# Fitting a nanobody to a mixed polar and nonpolar site

How does one binder satisfy charged groups and greasy side chains that lie side by side? Charges need partners to make up for the water they lose on burial, while nonpolar surfaces need a close fit. This site, on a C2 domain-containing protein from Mortierellaceae, poses both problems, with acidic and basic residues in loops near a helical stretch rich in leucine and alanine.

The target sequence is: MGEKSLHILARHANSLEDVETAGKNDPLVVVTLDLEDKPSWKKSSVKNNAGTNVEWDEVLVLDNYDHSRHHNLYVDVLDKEKTANAVIGYCTIPLHQVIDAGGQLKAKFDLYNKDGKEKGTISLTLTIVNTSESGDNHDNDGPESKGLSTNDQKHQDHIKSLVLKEHGADAAALLGVAGALFLAGSAMRSKPKKEKN

The starting nanobody (VHH) is: QVQLVESGGGLVQAGGSLRLSCAASGSISSSDLVGWYRQAPGKQRELVAAILLDDITAYADSVKGRFTLSRDNAKNTVYLQMNSLKPEDTAVYYCNVRNRNSYWGQGTQVTVSS

Predicted structure:
């Protein structure tokens, strides 16, 4: 009896929020079954200068999928930055849809921006795979359906932590936010530097 | 680009109250770090209050319990309610909005007479 994996073909995203003040977004996708287990997070490549429409066509594999424990797929679309990645959009995907579709769902999902408003879409093919099976098809030729996505509260809280990280460790110190979200690096700073225009 | 206009400053007696407003010419996201700073004569500009995501707030120790920051995202406006004012609160008060860039208003004078 083999364990199961969730395979995510990150096909493309469209009409993404533009989070750059100058230039174009450099989008990547991050997926996980467990927001608090960073080693379990899987990332696409970064598509430099793609802007608001991007194509990855990359398979991301989340091991140890367990239907009784894992009810949601968490999807972040981030803009690659030098210090901390900016949030372009996110969505929570209830995984019962994949089961209801017979173990593979080719769908387009609405994204939420960091203000919690709907903006843009991401097109994924989600496949539940027994790890003992080789050569599984990660896609199909069928039409893309409309998928169900939400902005689950646990996912919103995760996004808030990412937004805080976008502002940097000195902003976290200014706001009195510390702890595991910024790791030991934030705790090592002596004082915030004076901000200038 | 965002332009910020502070208002609501003036002369008030110690123990009095003022409400400062900061109106933005463009849209302010809840993900922008918005704050009030003040600068008294001969002193460096210091943080008074800041807010991120409508619910992560900070206050300078000298104003905690007396000042309240709030924001109205529909109006792109941030407020600073200042109660129990003291002469040491006399300063020019500046609104700041920070995303990738940092935007400042021109400031509004608050003068608290003893």
């Amino acid at each position: 009896m083999g364990e199961k994996s969730l395979h995510i073909l990150a096909r493309h995203a469209n009409s993404l929020e533009d989070v750059e003040t100058a230039g174009k977004n450099d989008p990547l996708v991050v997926v996980t079954l467990d927001l608090e287990d960073k080693p379990s997070w899987k990332k696409s490549s970064v598509k430099n200068n793609a802007g608001t429409n991007v194509e990855w066509d990359e398979v991301l594999v989340l091991d140890n999928y367990d239907h009784s424990r894992h009810h949601n797929l968490y999807v972040d679309v981030l803009d690659k930055e030098k210090t901390a990645n900016a949030v372009i959009g996110y969505c929570t995907i209830p995984l019962h849809q994949v089961i209801d579709a017979g173990g593979q769902l080719k769908a387009k999902f609405d994204l939420y921006n960091k203000d919690g408003k709907e903006k843009g879409t991401i097109s994924l093919t989600l496949t539940i795979v027994n790890t003992s099976e080789s050569g599984d098809n990660h896609d199909n030729d069928g039409p893309e359906s409309k998928g169900l996505s939400t902005n689950d509260q646990k996912h919103q809280d995760h996004i808030k932590s990412l937004v805080l990280k976008e502002h940097g460790a000195d902003a976290a110190a200014l706001l009195g936010v510390a702890g595991a979200l910024f790791l030991a690096g934030s705790a090592m700073r002596s004082k915030p530097k004076k901000e200038k225009n | 680009q965002v332009q910020l206009v502070e208002s609501g400053g003036g002369l008030v007696q110690a123990g009095g109250s003022l409400r400062l407003s900061c109106a933005a010419s463009g849209s302010i996201s809840s993900s922008d770090l918005v704050g009030w700073y003040r600068q008294a004569p001969g002193k460096q500009r210091e943080l008074v209050a800041a807010i991120l995501l409508d619910d992560i707030t900070a206050y300078a120790d000298s104003v905690k319990g007396r000042f309240t920051l709030s924001r109205d995202n529909a109006k792109n406006t941030v407020y600073l309610q200042m109660n129990s004012l003291k002469p040491e609160d006399t300063a020019v008060y500046y609104c700041n909005v920070r995303n990738r860039n940092s935007y400042w208003g021109q400031g509004t004078q608050v003068t608290v007479s003893s």

Numbering runs sequentially along each chain and follows no antibody scheme. Every structure here, and every gain, loss or neutral result, is computed rather than measured.

Each candidate mutates the best design so far and is compared with it. At the outset, the binder's CDR1 meets target K114, D115 and H167, its CDR2 lies along the helical stretch from K160 to L175, and its CDR3 reaches E20, D79 and E81.

## L53Y/D55T

What happens when CDR2 takes on a tyrosine and gives up an acid? The predicted effect is positive, and this candidate becomes the best design so far.

Binder Y53 keeps the leucine's contacts with target K160 and V163 and adds a hydrogen bond to the K114 backbone. T55 loses the aspartate's salt bridge to K160 and finds no lasting partner. As the pose shifts, binder S31 gains hydrogen bonds to target D115, while binder R100 loses its salt bridges to E20, D79 and E81. The new hydrogen bonds may outweigh those losses, but neither mutation can be credited alone.

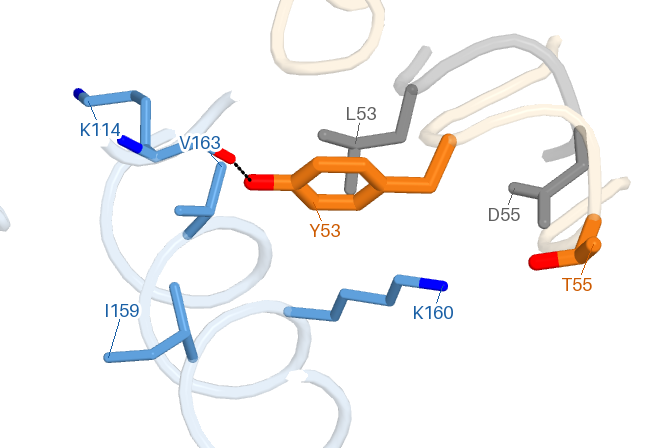
L53Y/D55T near target K114, K160 and V163, with old side chains in gray, new ones in orange and target residues in blue. Throughout, dashed lines are the polar contacts of just the one model drawn; some don't hold up in repeat predictions, and the text doesn't count them.

## S31M

Can methionine replace this CDR1 serine? Predicted affinity decreases sharply, so the serine stays.

Binder S31 rests against target K114, hydrogen-bonds to D115, and makes backbone hydrogen bonds with D115 and H167. With M31, the model cannot place the binder reliably. A longer side chain with no hydroxyl probably suits this polar spot poorly.

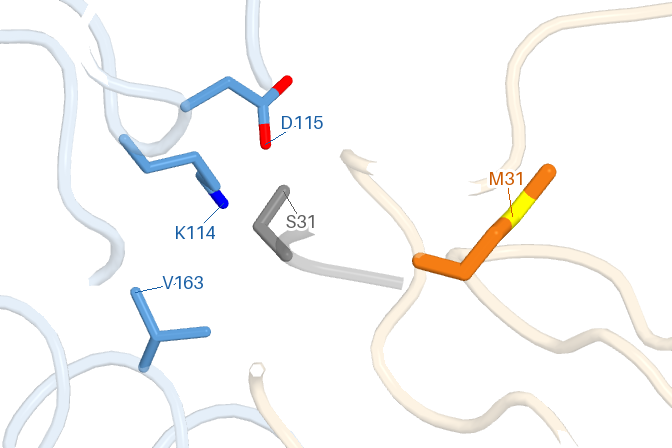
S31M laid onto the earlier design's pose, beside target K114, D115 and V163.

## Y53E

How does an acid fare at CDR2 position 53, close to target lysines? By the model, this candidate is far less likely to bind, and it is dropped.

The tyrosine lies against target K160 and V163 and bonds to the K114 backbone; glutamate yields no dependable complex. Nearby positive charge apparently cannot make up for the ring's nonpolar surface and reach.

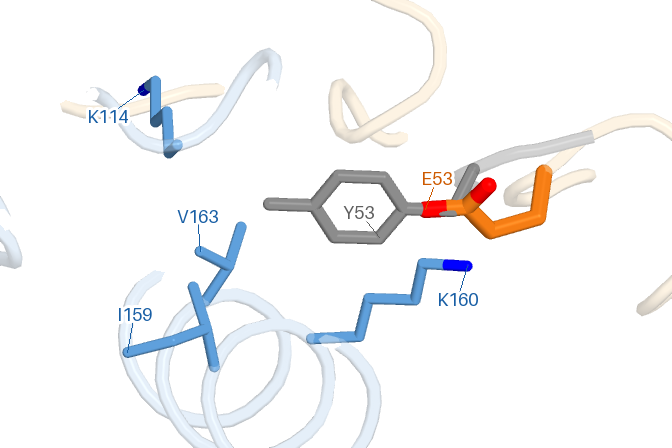
Y53E with target K114, I159, K160 and V163.

## S30F/R98S

What follows from a ring in CDR1 and a shorter side chain in CDR3? Predicted affinity is essentially unchanged, and the best design so far stands.

Binder S30 hydrogen-bonds to target D115, and F30 still does so through the backbone. Binder R98's salt bridge to target D170 becomes a hydrogen bond from S98. The pose moves, but both acids keep a partner, which may explain the tolerance. Opposing effects could also be cancelling.

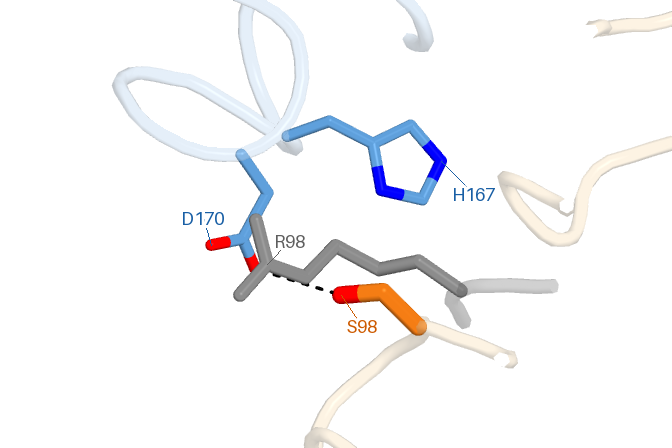
R98S beside target H167 and D170.

## Y53T

Can threonine stand in for the CDR2 tyrosine? The predicted effect is strongly negative, and Y53 is retained.

No trustworthy binding arrangement emerges. Threonine has a hydroxyl, but is probably too short to cover target K160 and V163 while reaching the K114 backbone as tyrosine does.

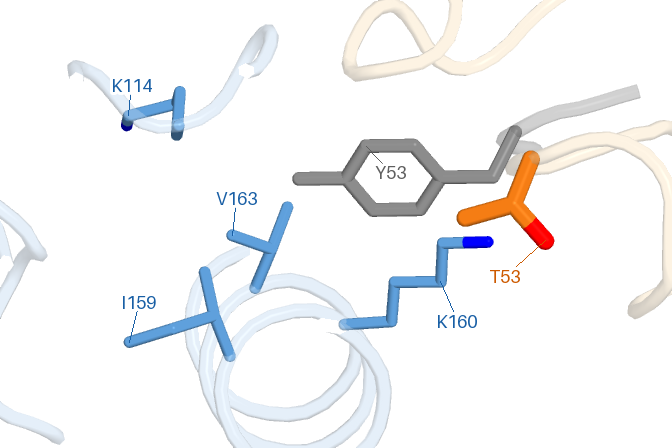
Y53T superimposed on the earlier design's pose, with target K114, K160 and V163.

## S31A/R100L

What if a CDR1 serine and a CDR3 arginine both turn nonpolar? The pair is expected to reduce affinity greatly and is discarded.

Alanine removes the hydroxyl that binder S31 offers target D115. Leucine replaces an arginine that touches target V19 and E20 and bonds to the E20 backbone. The model settles on no credible complex, so new contacts cannot be read, and either mutation could be responsible.

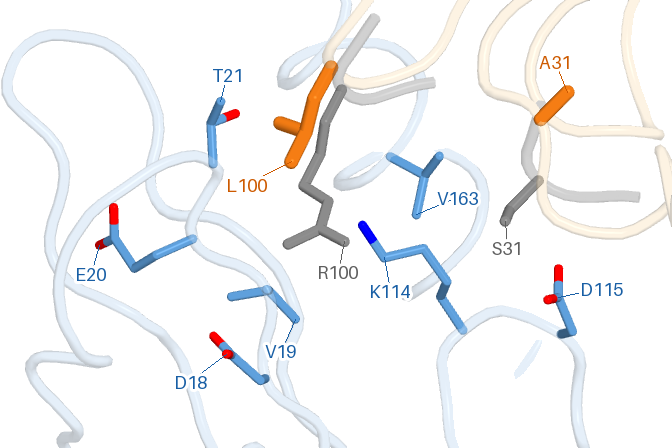
S31A/R100L laid onto the earlier design's pose, with target V19, E20, K114 and D115.

## S29N

What does an amide do at CDR1 position 29? Predicted affinity increases, making this the best design so far.

Binder S29 hydrogen-bonds to target D115, whereas N29 simply nestles against it in a shifted pose. The single mutation earns the credit, although trading a hydrogen bond for a plain contact does not explain the gain.

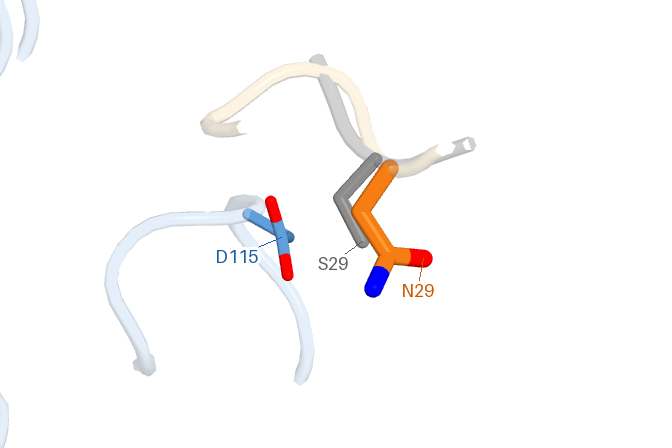
S29N next to target D115.

## I56W/N99S

How does the binder respond to tryptophan in CDR2 and serine in CDR3? These mutations are expected to enhance affinity greatly, and both are carried forward.

Binder I56 only grazes target K160, but W56 spreads across K160, L164, L175 and V177. Position 99 just brushes target H167 before and after. The pose adjusts, and binder R98 gains a hydrogen bond to the H167 backbone. Burying the broad indole ring against nonpolar side chains is the likeliest source of the gain, though the mutations are not tested separately.

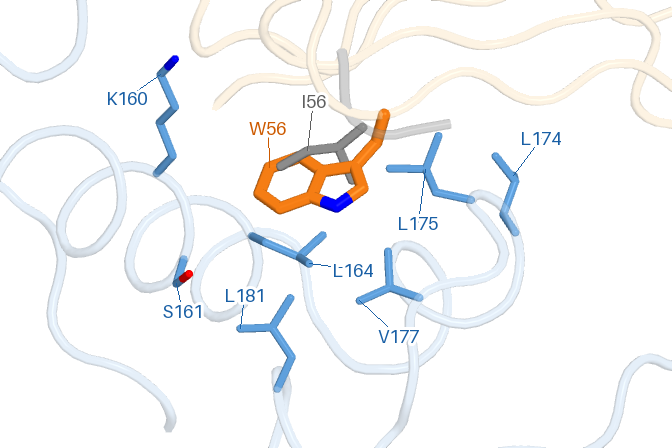
I56W among target K160, L164, L175 and V177.

## S31I

Does isoleucine suit CDR1 position 31? The binder becomes much less likely to bind, by the model, and the mutation is set aside.

Where S31 bonds with target D115 and H167, I31 leaves the binder's placement uncertain. As with methionine, added bulk and the missing hydroxyl are plausible causes.

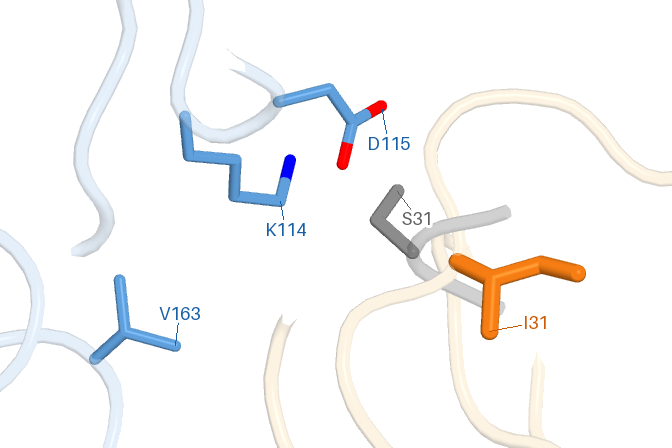
S31I near target K114, D115 and V163.

## S31V/N101G

What about valine at that position, together with glycine in CDR3? Predicted affinity decreases steeply, so neither is kept.

Binder V31 still touches target K114 and keeps the backbone bond with H167, but it meets D115 without the serine's hydrogen bonds. G101 loses the asparagine's faint contact with target T21, and binder R98 loses its bond to the H167 backbone. The glycine may contribute, but every replacement of S31 tried removes the hydroxyl, which suggests that it matters.

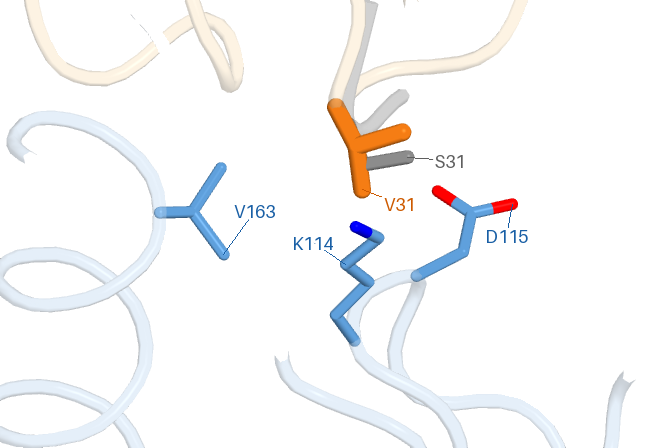
S31V with target K114, D115 and V163.

## W56I/R100K

What comes of restoring isoleucine in CDR2 while swapping arginine for lysine in CDR3? The predicted effect is negative, and the candidate is not adopted.

Binder I56 touches target L183 instead of the tryptophan's patch. R100, which by now contacts target T21 and forms a salt bridge with E81, gives way to a lysine that meets V19 and the D18 backbone. In the altered pose, binder L52 gains V163, but L33 and L52 lose L175, and framework L47 loses L174. Thinner nonpolar coverage and the lost salt bridge may both count.

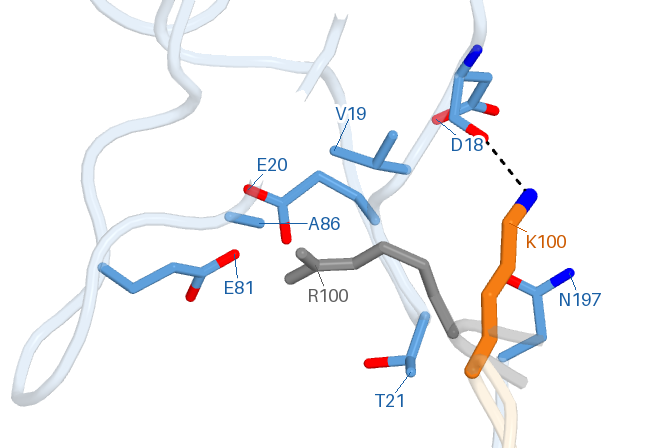
R100K among target D18, V19, T21 and E81.

## W56K/R98K

Can lysines serve at CDR2 position 56 and CDR3 position 98? They are expected to reduce affinity severely, leaving the best design so far in place.

Binder K56 makes no sustained target contact. K98 touches target D170 but lacks the arginine's salt bridge and its bond to the H167 backbone. Binder L33 picks up D170 as the pose changes, while it and L52 lose L175. Since the candidate carrying R98S was neutral on an earlier design, suspicion falls mainly on putting a charge in the tryptophan's nonpolar seat.

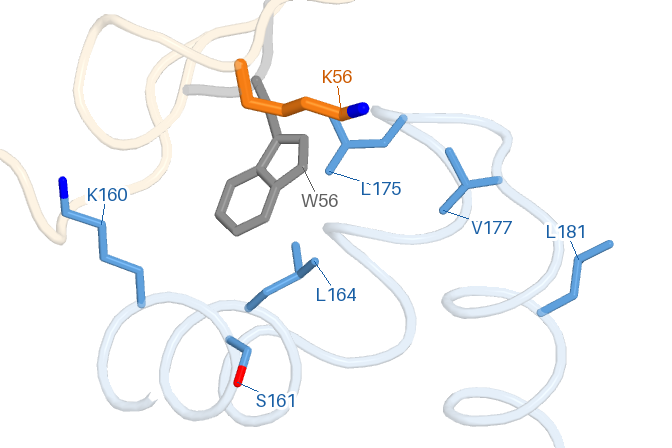
W56K facing target K160, L164, L175 and V177.

## A50W

What does a further tryptophan in CDR2 do? The predicted effect is neutral, and the alanine stays.

Binder A50 only skims target L174 and L175. W50 presses against both, as well as L164 and A171, and bonds to the A171 backbone. The pose shifts and binder A58 gains L174, but L33 loses A171 and L175, and L52 loses L175. The ring seems to take over surface that its neighbors already covered.

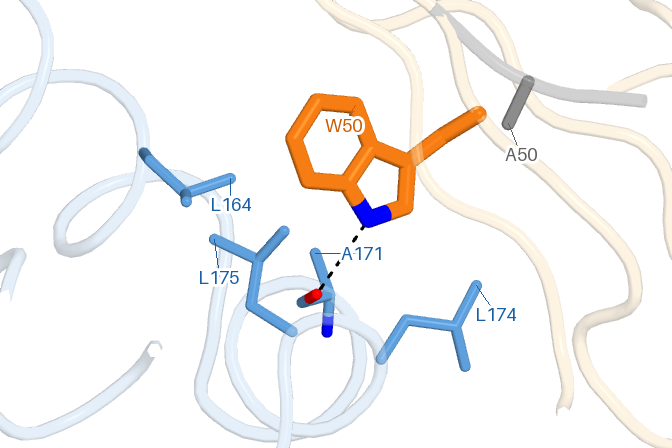
A50W against target L164, A171, L174 and L175.

## L52V/W56Y

How do smaller side chains of similar character perform in CDR2? By the model, the candidate is far less likely to bind, and it goes no further.

Binder L52 spans target L164, H167 and L175, but V52 reaches only L164. Y56 keeps K160 and L164 while losing L175 and V177. Binder L33 also slips off L175 in the new pose. Uncovering that target leucine is a likely cost, though it cannot be assigned to one mutation.

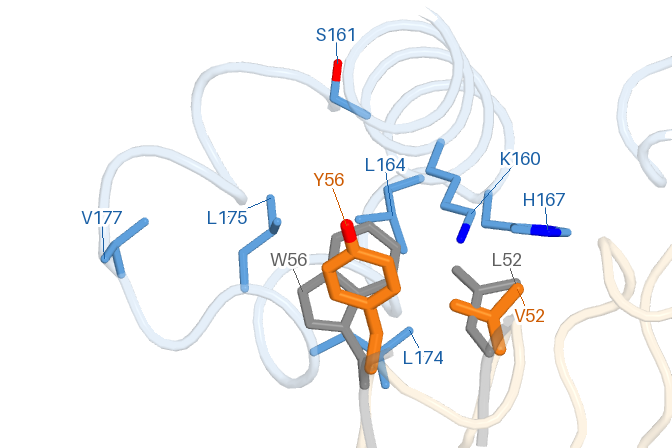
L52V/W56Y with target K160, L164, H167, L175 and V177.

## N29S/L33I

What if CDR1 regains S29 and exchanges a leucine for its isomer? Predicted affinity decreases, so N29 and L33 remain.

Binder S29 recovers its hydrogen bond to target D115, but S31 loses one to the same acid. I33 keeps the leucine's contacts with target H167 and L175 and misses A171. The result agrees with the earlier preference for N29, and isoleucine's different branching may add to the loss.

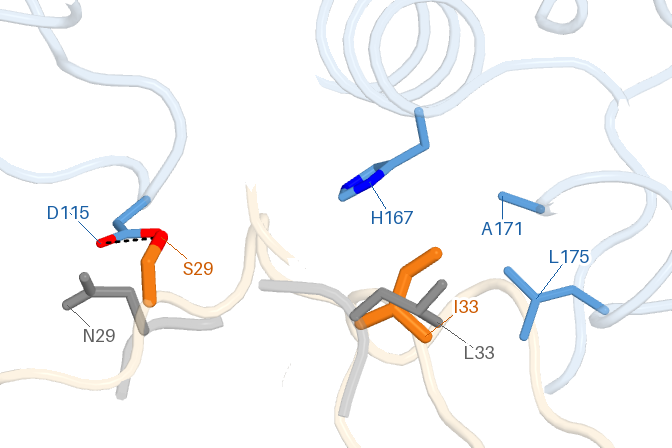
N29S/L33I beside target D115, H167, A171 and L175.

## Y53N/R100S

Can small polar residues replace the CDR2 tyrosine and the CDR3 arginine? The predicted effect is heavily negative, and the pair is rejected.

The mutations remove the ring that meets target K114, K160 and V163, and the arginine that meets T21 and E81. The model finds no convincing way to seat the binder. Single replacements of Y53 already fared this badly, so the role of R100S is unresolved.

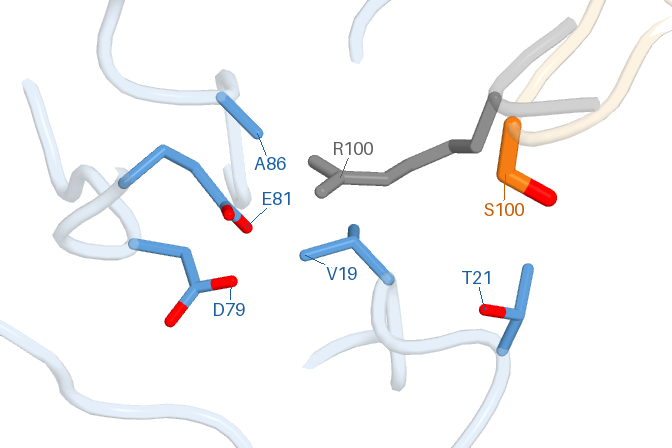
R100S laid onto the earlier design's pose, near target T21, D79 and E81.

## L52M

Is flexible methionine a match for leucine at CDR2 position 52? It is expected to reduce affinity, and the leucine is kept.

Binder M52 holds target L164 but loses H167 and L175, as valine did. The pose shifts: binder Y37 bonds to D170, A50 meets L175 and A58 meets L174, while W56 loses V177. Those gains apparently fall short, suggesting that leucine's shape matters beyond its hydrophobicity.

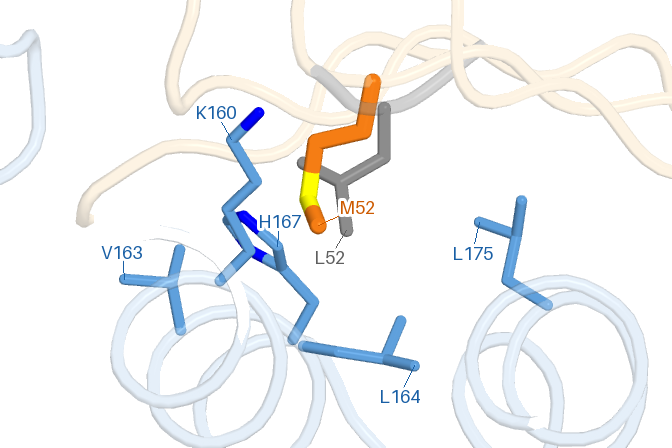
L52M with target L164, H167 and L175.

## What this target wants from a binder

The best design overall carries S29N, L53Y, D55T, I56W and N99S. It is predicted to bind far better than the start, and its interface is modelled with confidence.

Its sequence is: QVQLVESGGGLVQAGGSLRLSCAASGSINSSDLVGWYRQAPGKQRELVAAILYDTWTAYADSVKGRFTLSRDNAKNTVYLQMNSLKPEDTAVYYCNVRSRNSYWGQGTQVTVSS

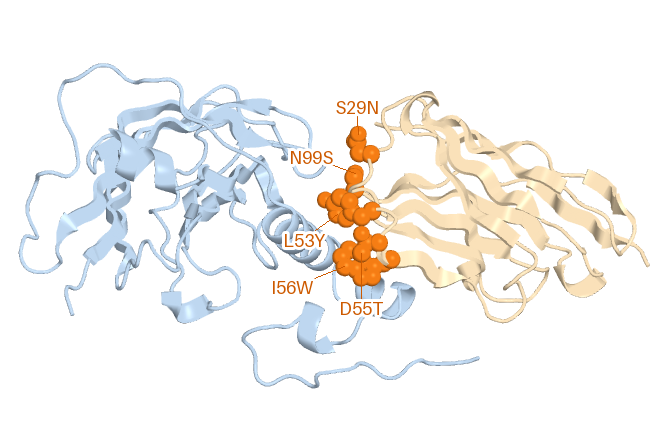
The final complex, with the target in pale blue, the binder in pale orange and side chains that differ from the start as orange spheres.

At the target's D115 loop, the predictions favor small polar binder residues: above all serine at 31, and asparagine at 29. Position 30 appears more tolerant.

Along the helical stretch, they favor well-fitted nonpolar side chains. Binder L33, L52 and W56 converge on target L175, supported by A58, while framework L47 covers L174. Position 56 does best with a broad aromatic ring. Position 53 does best with tyrosine, which covers target K160 and V163 and bonds to the K114 backbone.

In CDR3, binder R98 and R100 pair with target D170 and E81. These pairings suit the chemistry, but neither arginine is tested alone.

The predictions argue against nonpolar residues at 31, short polar or acidic ones at 53, smaller or charged ones at 56, and changes of shape at 52. Extra bulk at 50 brings no predicted benefit, probably because it displaces contacts that the binder already makes.